Engineer: The surface in question is a patch of strands and loops on an RNA-binding protein from Bacilli, covered by an antibody Fv.

The target is MKSGQKIIELRLYDERRQTITIGDYIVFYLLNDKRKKLTTEVVCLHIFDDFSQLYESLDLLKCGYTLDDIETARPEEMERYYPPEQIRKYGALGIELRLLHG

The starting Fv is VH: EVQLVESGGGLVQPGGSLRLSCAASGFTIRHLGMHWVRQAPGKGLEWVAATLRGGDSTTYADSVKGRFTISADTSKNTAYLQMNSLRAEDTAVYYCARISRTDPNSLAYWGQGTLVTVSS VL: DIQMTQSPSSLSASVGDRVTITCRASQSIRNRLAWYQQKPGKAPKLLIYSASYLQSGVPSRFSGSRSGTDFTLTISSLQPEDFATYYCQQAQGGWTFGQGTKVEIK

Predicted starting complex, target first:
Amino acid sequence: MKSGQKIIELRLYDERRQTITIGDYIVFYLLNDKRKKLTTEVVCLHIFDDFSQLYESLDLLKCGYTLDDIETARPEEMERYYPPEQIRKYGALGIELRLLHG
Amino acid sequence: EVQLVESGGGLVQPGGSLRLSCAASGFTIRHLGMHWVRQAPGKGLEWVAATLRGGDSTTYADSVKGRFTISADTSKNTAYLQMNSLRAEDTAVYYCARISRTDPNSLAYWGQGTLVTVSS
Amino acid sequence: DIQMTQSPSSLSASVGDRVTITCRASQSIRNRLAWYQQKPGKAPKLLIYSASYLQSGVPSRFSGSRSGTDFTLTISSLQPEDFATYYCQQAQGGWTFGQGTKVEIK
């Protein structure tokens, strides 16, 4: 992720994520080196009923797919991370982030 | 195309009850918050109530707590406001509104309103 | 309860003027503030969300800004269709609207 680059993180729209506000900062630390961090700003939220609706609406290249795998991308792939019953209960959220440099 | 159509307004005596309906189209009432906002004649906007997840979560303005109940029927794609123990100060145009898909803290879609008059 | 103090309550302006409307929150509301336009007999229309983001379909002459708990709606060059009442609204603690600002033709 490069400065000014926008990415979209995919999550459930659960109670925790319902507290996120546009303009919030989210800091990511590298797994093997916490001295290295990525600071991002929330620039948009995208609320959907499920990941099928999300996949139809968002640019999947911003969601972690590549040109090589985007044609076979399926919303059911999110079920590896979230049980289907939780997806039905909470819905899906795209968190659009902009990379900042400190 | 998102549309919200309110109905059920009318004239009612103090202490009476009324149920407002908000029929939605262009989306499913499920994970996008539905709100009621009212406006007394010649006055500003006043938030009344909200519901999320088809009625699983509800919140109310202090002025209506215990008297009004917001609900939704997802099978009919309709939100409701049950108004009990009505008072003269409840006289207003009642708007149904839905949050923005891109910001849960703002109301992007509004109906045209339904008038409730509470008078002897 | 979070109070929204909106000022002025009314103003008169001419086409082409720069118009500024202010809302102050009684405590921090982060960016959870929206601006609405309402014309007589019509439902409110969302203009600005999250303090400074322009709603789709809203002309670029409208802008929003935040400084701490002070929020500003600006119309850079007033047009005839902009004569209306404007409301701010917070969503940090409960939902409350400002009292409104009526923008009238001079």

Analyst: Every structure and outcome here is computed, with nothing measured. Numbering runs sequentially along each chain, and each step is compared with the parent, the best design so far.

Engineer: Start with serine in place of heavy Arg30, tryptophan in place of heavy Leu52 and proline in place of light Arg30. Heavy Arg30 touches target Asp49, Leu52 grazes Gln18, and light Arg30 bonds to Thr19, Thr21 and Asp24. Might this weaken binding?

Analyst: Yes, predicted binding is far weaker, and no reliable pose emerges. Losing light Arg30's polar bonds may matter, but the substitutions can't be separated.

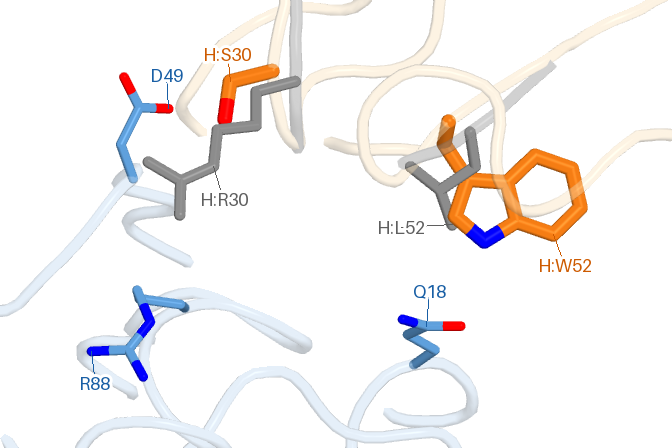
Heavy Ser30 and Trp52 near target Gln18, Asp49 and Arg88, with old side chains gray, new ones orange and the target blue. In every panel, a dashed line is a polar contact in that particular model; the text goes by what most predictions agree on, which may be fewer bonds.

Engineer: Assume light-chain phenylalanine in place of Arg30, threonine in place of Arg32 and isoleucine in place of Tyr53. Both arginines bond to target Thr19 and Thr21, and the tyrosine meets Ile22. Does predicted binding drop?

Analyst: Sharply, again without a dependable pose. This polar stretch may need the hydrogen-bond donors being removed.

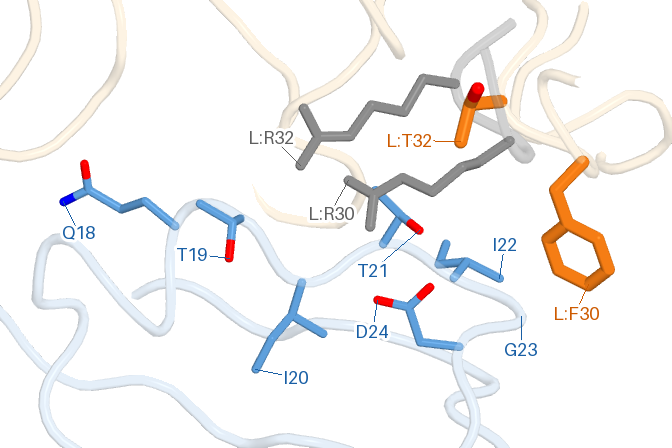
Light Phe30 and Thr32 by target Thr19, Thr21 and Asp24.

Engineer: Next, leucine in place of heavy His31, histidine in place of light Asn31 and leucine in place of light Ser50. His31 bonds to target Asp49 and the backbone of Arg88, Lys89 and Gly91; the other two contact Ile22. Better or worse?

Analyst: Far worse in the prediction, with no trustworthy pose to show why.

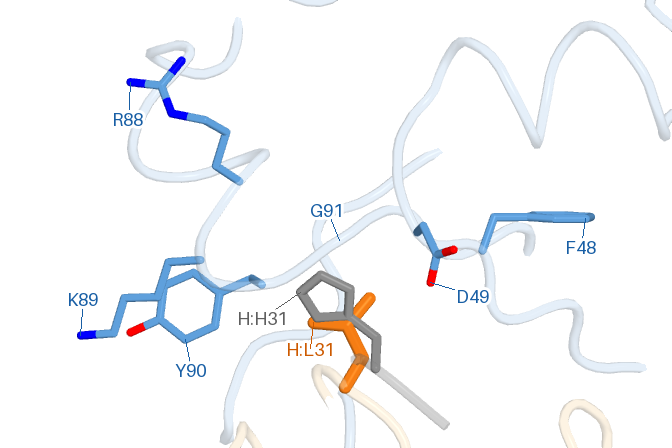
Heavy Leu31 near target Asp49, Tyr90 and Gly91.

Engineer: Would leucine in place of light Ser50 alone, against target Ile22, weaken binding?

Analyst: Yes, greatly, as modelled, and the pose stays uncertain. Space beside Ile22 is probably tight. This substitution could account for the previous result by itself.

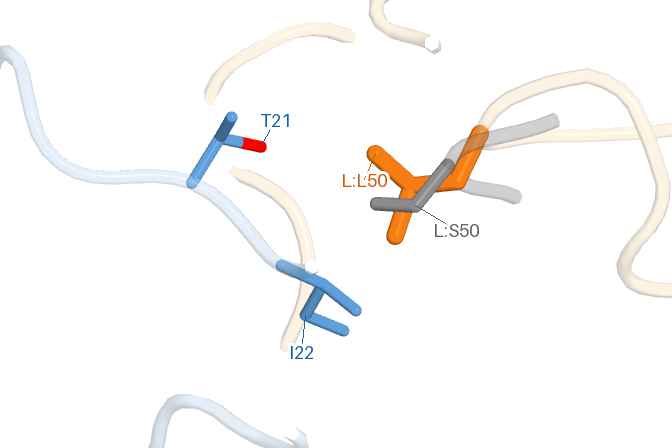
Light Leu50 beside target Thr21 and Ile22.

Engineer: Assume valine in place of heavy His31, with its bonds around target Asp49 and Gly91. Is a drop predicted?

Analyst: No, a rise, so this becomes the parent. Valine only rests against Asp49, while heavy Arg30 gains a bond to that residue's backbone and heavy Arg53 loses its salt bridge to target Glu15. A compact side chain may let the loop sit more comfortably.

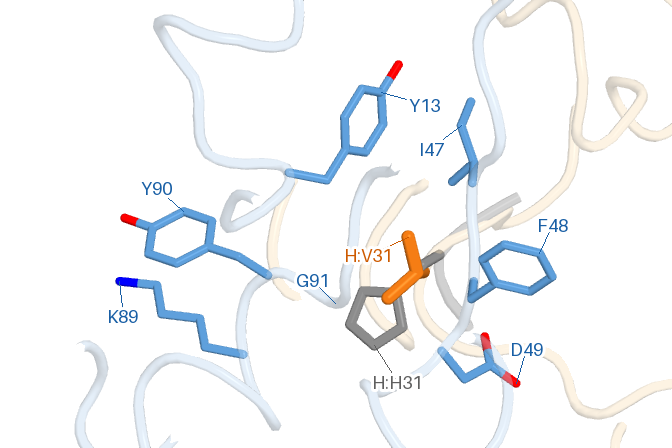
Heavy Val31 near target Asp49, Tyr90 and Gly91.

Engineer: Better or worse with leucine in place of that Val31, which touches target Asp49?

Analyst: Worse, the model suggests, although leucine also reaches Tyr90 and Gly91 and the Glu15 salt bridge returns. The contacts don't explain it; perhaps valine's shape fits better.

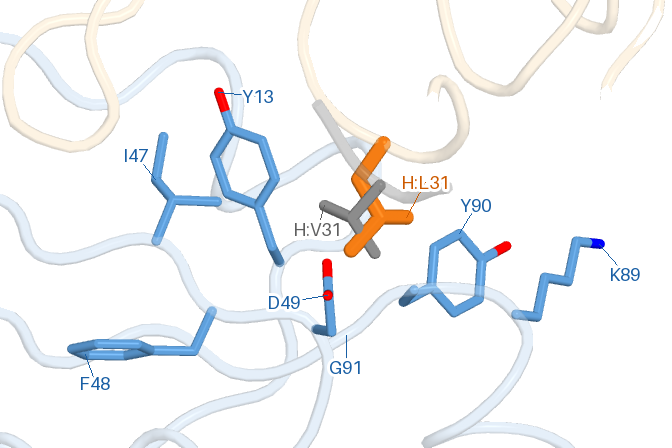
Heavy Leu31 among target Asp49, Tyr90 and Gly91.

Engineer: Consider heavy-chain phenylalanine in place of Leu32, glutamine in place of Arg101 and asparagine in place of Thr102. Leu32 touches target Ile47, Arg101 bonds to Ile47's backbone and Gln53, and Thr102 meets Cys44. Is binding weaker?

Analyst: Stronger, by prediction, and all three carry forward. Phe32 covers Ile47 and Phe48, Gln101 keeps the backbone bonds, and Asn102 adds one to Leu45. A ring suits those hydrophobic side chains and amides suit an exposed strand edge, though credit can't be divided.

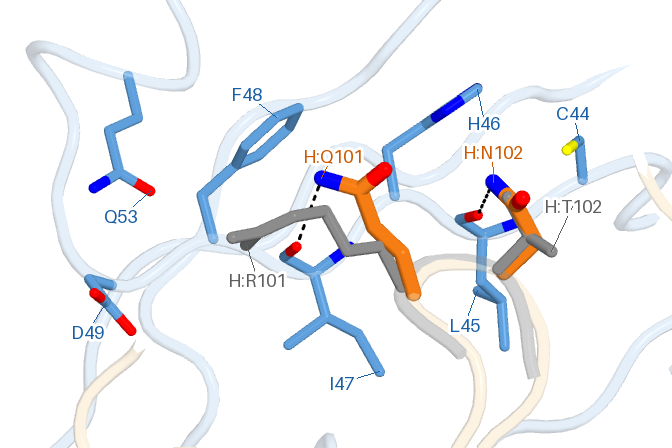
Heavy Gln101 and Asn102 along target Cys44, Leu45 and Ile47.

Engineer: Assume tyrosine in place of heavy Thr28, which now touches target Asp49 and bonds to it through its own backbone. Does predicted binding fall?

Analyst: It stays about level, so the parent stands. Both contacts persist, presumably because a backbone bond needs no particular side chain.

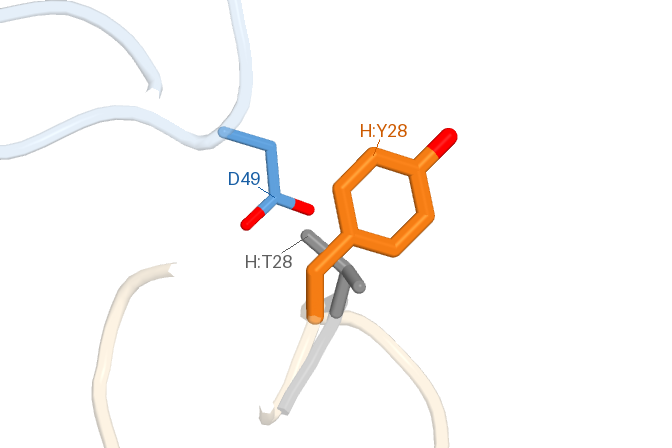
Heavy Tyr28 beside target Asp49.

Engineer: Now tryptophan in place of heavy Gln101, which grips target Ile47, and leucine in place of both light Arg32, on Thr19 and Thr21, and light Tyr53, on Ile22 and Val43. Better or worse?

Analyst: Predicted to be worse. Trp101 shifts toward Gln53 and keeps only its main-chain bond to Ile47. The leucines retain packing but lose the bonds to Thr19 and Val43. Target backbone here seems to favor polar partners.

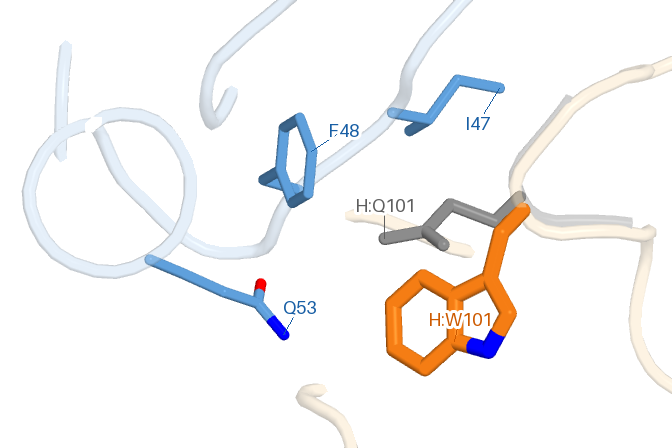
Heavy Trp101 near target Ile47, Phe48 and Gln53.

Engineer: Heavy Pro104 only brushes target Tyr13, Ile20 and Leu45. Might methionine in place of it weaken binding?

Analyst: Yes, weaker binding is expected. Methionine reaches Tyr13 and Gln18, but heavy Asn105 loses its bond to target Thr21. Proline's rigidity may hold this loop in shape.

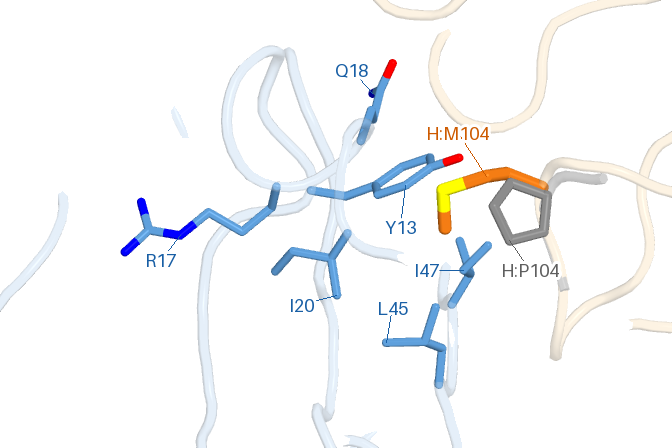
Heavy Met104 near target Tyr13 and Gln18.

Engineer: Assume isoleucine in place of heavy Val31, phenylalanine in place of heavy Asn102 and histidine in place of light Arg32. They currently contact target Asp49, Tyr90 and Gly91; Cys44 and Leu45; and Thr19 and Thr21, respectively. Is a drop predicted?

Analyst: It is. Ile31 keeps valine's contacts, His32 bonds to Thr21 instead of Thr19, and Phe102 adds His46 but forfeits the Leu45 bond. That loss may contribute, as may heavy Asn105 releasing Thr21.

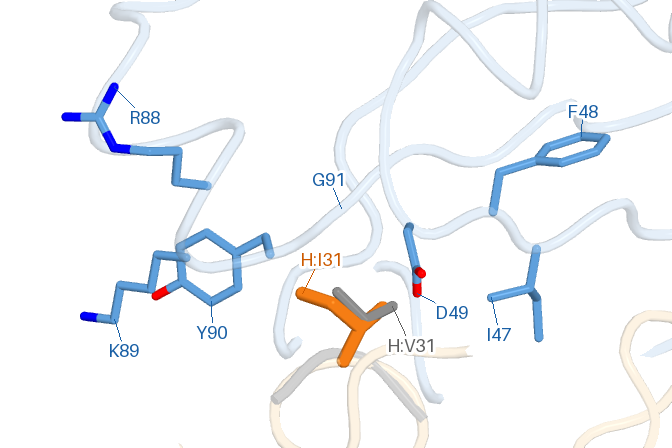
Heavy Ile31 by target Asp49, Tyr90 and Gly91.

Engineer: Better or worse with proline in place of heavy Phe32, which lies on target Ile47 and Phe48?

Analyst: Much worse, as computed. Proline leaves both and merely grazes Asp49, which heavy Thr28 releases. It probably strips hydrophobic cover and distorts the loop.

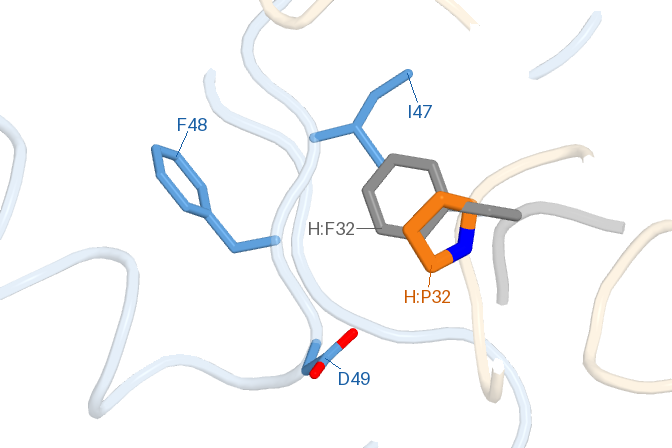
Heavy Pro32 near target Ile47, Phe48 and Asp49.

Engineer: Take lysine in place of heavy Asp56, which skims target Lys89, and glycine in place of both light Arg32, on Thr19 and Thr21, and light Ser50, on Ile22. Is that a weaker binder?

Analyst: The prediction says so. Lys56 and Gly50 make no lasting contact, and Gly32 scarcely reaches Thr21. The glycines likely leave too little to pack with.

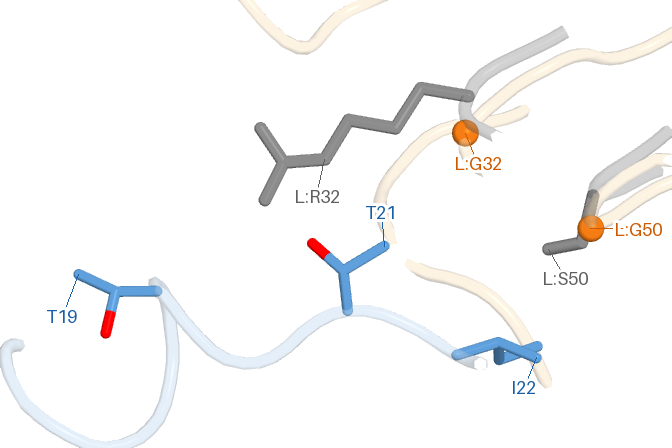
Light Gly32 and Gly50 by target Thr19, Thr21 and Ile22.

Engineer: Assume tyrosine in place of heavy Thr28, on target Asp49, alanine in place of heavy Gly33, which has no steady contact, and lysine in place of light Arg32, on Thr19 and Thr21. Does predicted binding drop?

Analyst: No, it rises, giving a new parent. Tyr28 holds Asp49, Ala33 stays off the target, and Lys32 keeps only Thr21. Heavy Arg30 gains a bond to target Lys89's backbone, and heavy Arg53 meets Gln18. Tyrosine alone was neutral, so the other substitutions or the combination probably matter, perhaps through alanine steadying the loop.

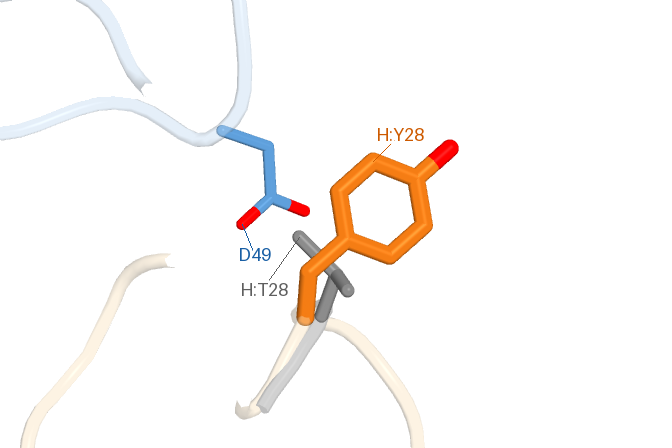
Heavy Tyr28 against target Asp49.

Engineer: Better or worse with lysine in place of heavy Phe27, which hardly touches target Asp49?

Analyst: Far worse, by the model. Lysine forms a salt bridge with target Glu56, but the pose shifts, taking heavy Tyr28 toward Phe48 and Gln53. Phenylalanine probably supports its loop from within.

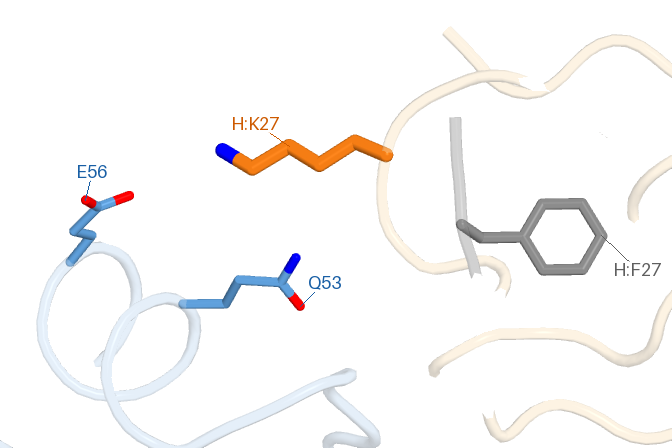
Heavy Lys27 near target Gln53 and Glu56, with the old binder laid onto the new pose.

Engineer: Consider threonine in place of heavy Val31, on target Asp49 and Gly91, lysine in place of light Arg30, salt-bridged to Asp24, and arginine in place of light Tyr49, on Ile22. Might binding weaken?

Analyst: It is predicted to. Thr31 bonds to Asp49, but Lys30 loses the salt bridge, Arg49 barely reaches Ile22, and light Ser50 slips off it. Those light-chain losses plausibly outweigh the new bond.

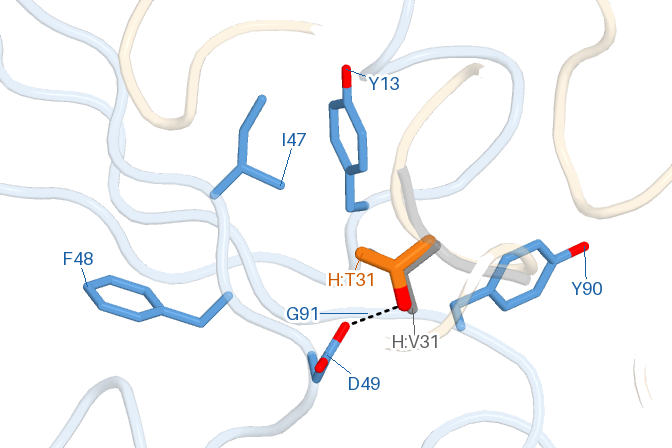
Heavy Thr31 near target Asp49 and Gly91.

Engineer: Assume heavy-chain tyrosine in place of Phe27, serine in place of Phe32 and tyrosine in place of Asn102. They respectively graze target Asp49, cover Ile47 and Phe48, and bond to Leu45. Is a drop predicted?

Analyst: A large one. Tyr27 and Ser32 have no stable contact, and Tyr102 trades the Leu45 bond for packing on Cys44 and His46. Uncovering the hydrophobic pair may again be costly, though it isn't isolated here.

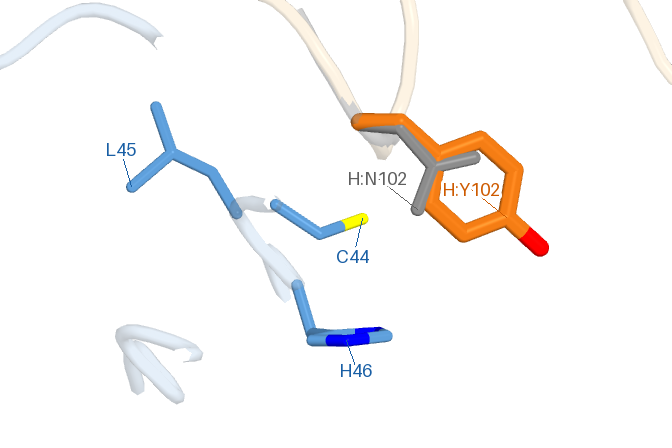
Heavy Tyr102 by target Cys44, Leu45 and His46.

Engineer: Better or worse with lysine in place of heavy Arg30, which bonds to the backbone of target Arg88 and Lys89?

Analyst: Neither; predicted binding is similar, and the parent stays. Lysine keeps the Arg88 bond, which may be enough.

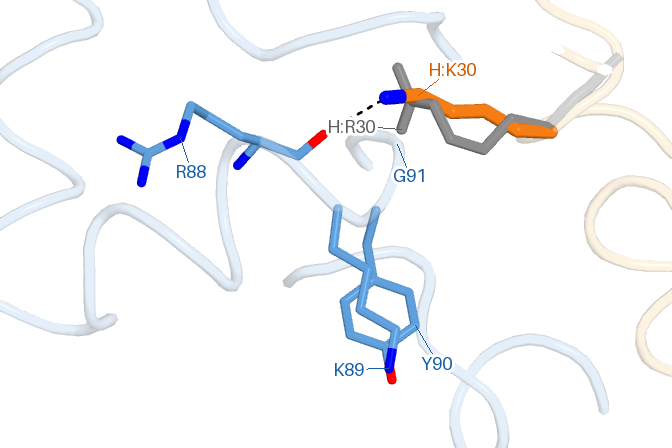
Heavy Lys30 near target Arg88 and Lys89.

Engineer: Which design comes out best?

Analyst: The one with heavy Tyr28, Val31, Phe32, Ala33, Gln101 and Asn102 and light Lys32. Its modelled interface is confident, and its predicted binding far exceeds the start's.

Its sequence is VH: EVQLVESGGGLVQPGGSLRLSCAASGFYIRVFAMHWVRQAPGKGLEWVAATLRGGDSTTYADSVKGRFTISADTSKNTAYLQMNSLRAEDTAVYYCARISQNDPNSLAYWGQGTLVTVSS VL: DIQMTQSPSSLSASVGDRVTITCRASQSIRNKLAWYQQKPGKAPKLLIYSASYLQSGVPSRFSGSRSGTDFTLTISSLQPEDFATYYCQQAQGGWTFGQGTKVEIK

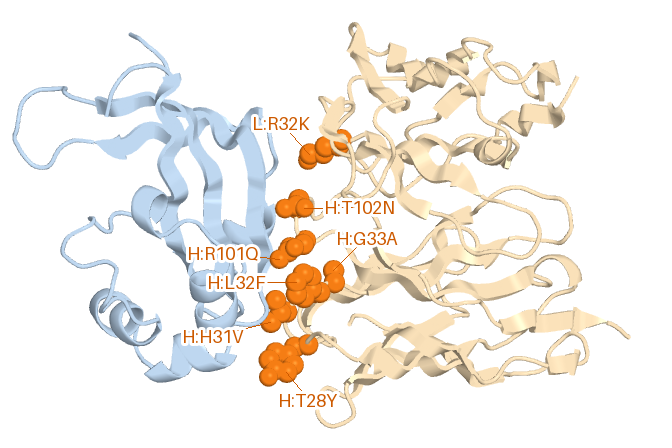
The final complex, target pale blue and binder pale orange, with changed side chains as orange spheres.

Engineer: So what does this target want?

Analyst: The predictions favor compact valine at heavy 31 beside target Asp49, a large hydrophobic residue at heavy 32 over Ile47 and Phe48, and amides at heavy 101 and 102 bonding to the backbone of Ile47 and Leu45. Heavy 28 accepts threonine or tyrosine, and heavy 30 arginine or lysine.

On the light chain, they favor Arg30 facing target Asp24, a long basic residue at 32 against Thr21, and small Ser50 with Tyr49 and Tyr53 around Ile22, although most of that evidence comes from combined substitutions.

They argue against bulk at light 50, proline at heavy 32, trading backbone hydrogen bonds for aromatic packing, and replacing heavy Phe27 or Pro104, which touch little but may shape their loops.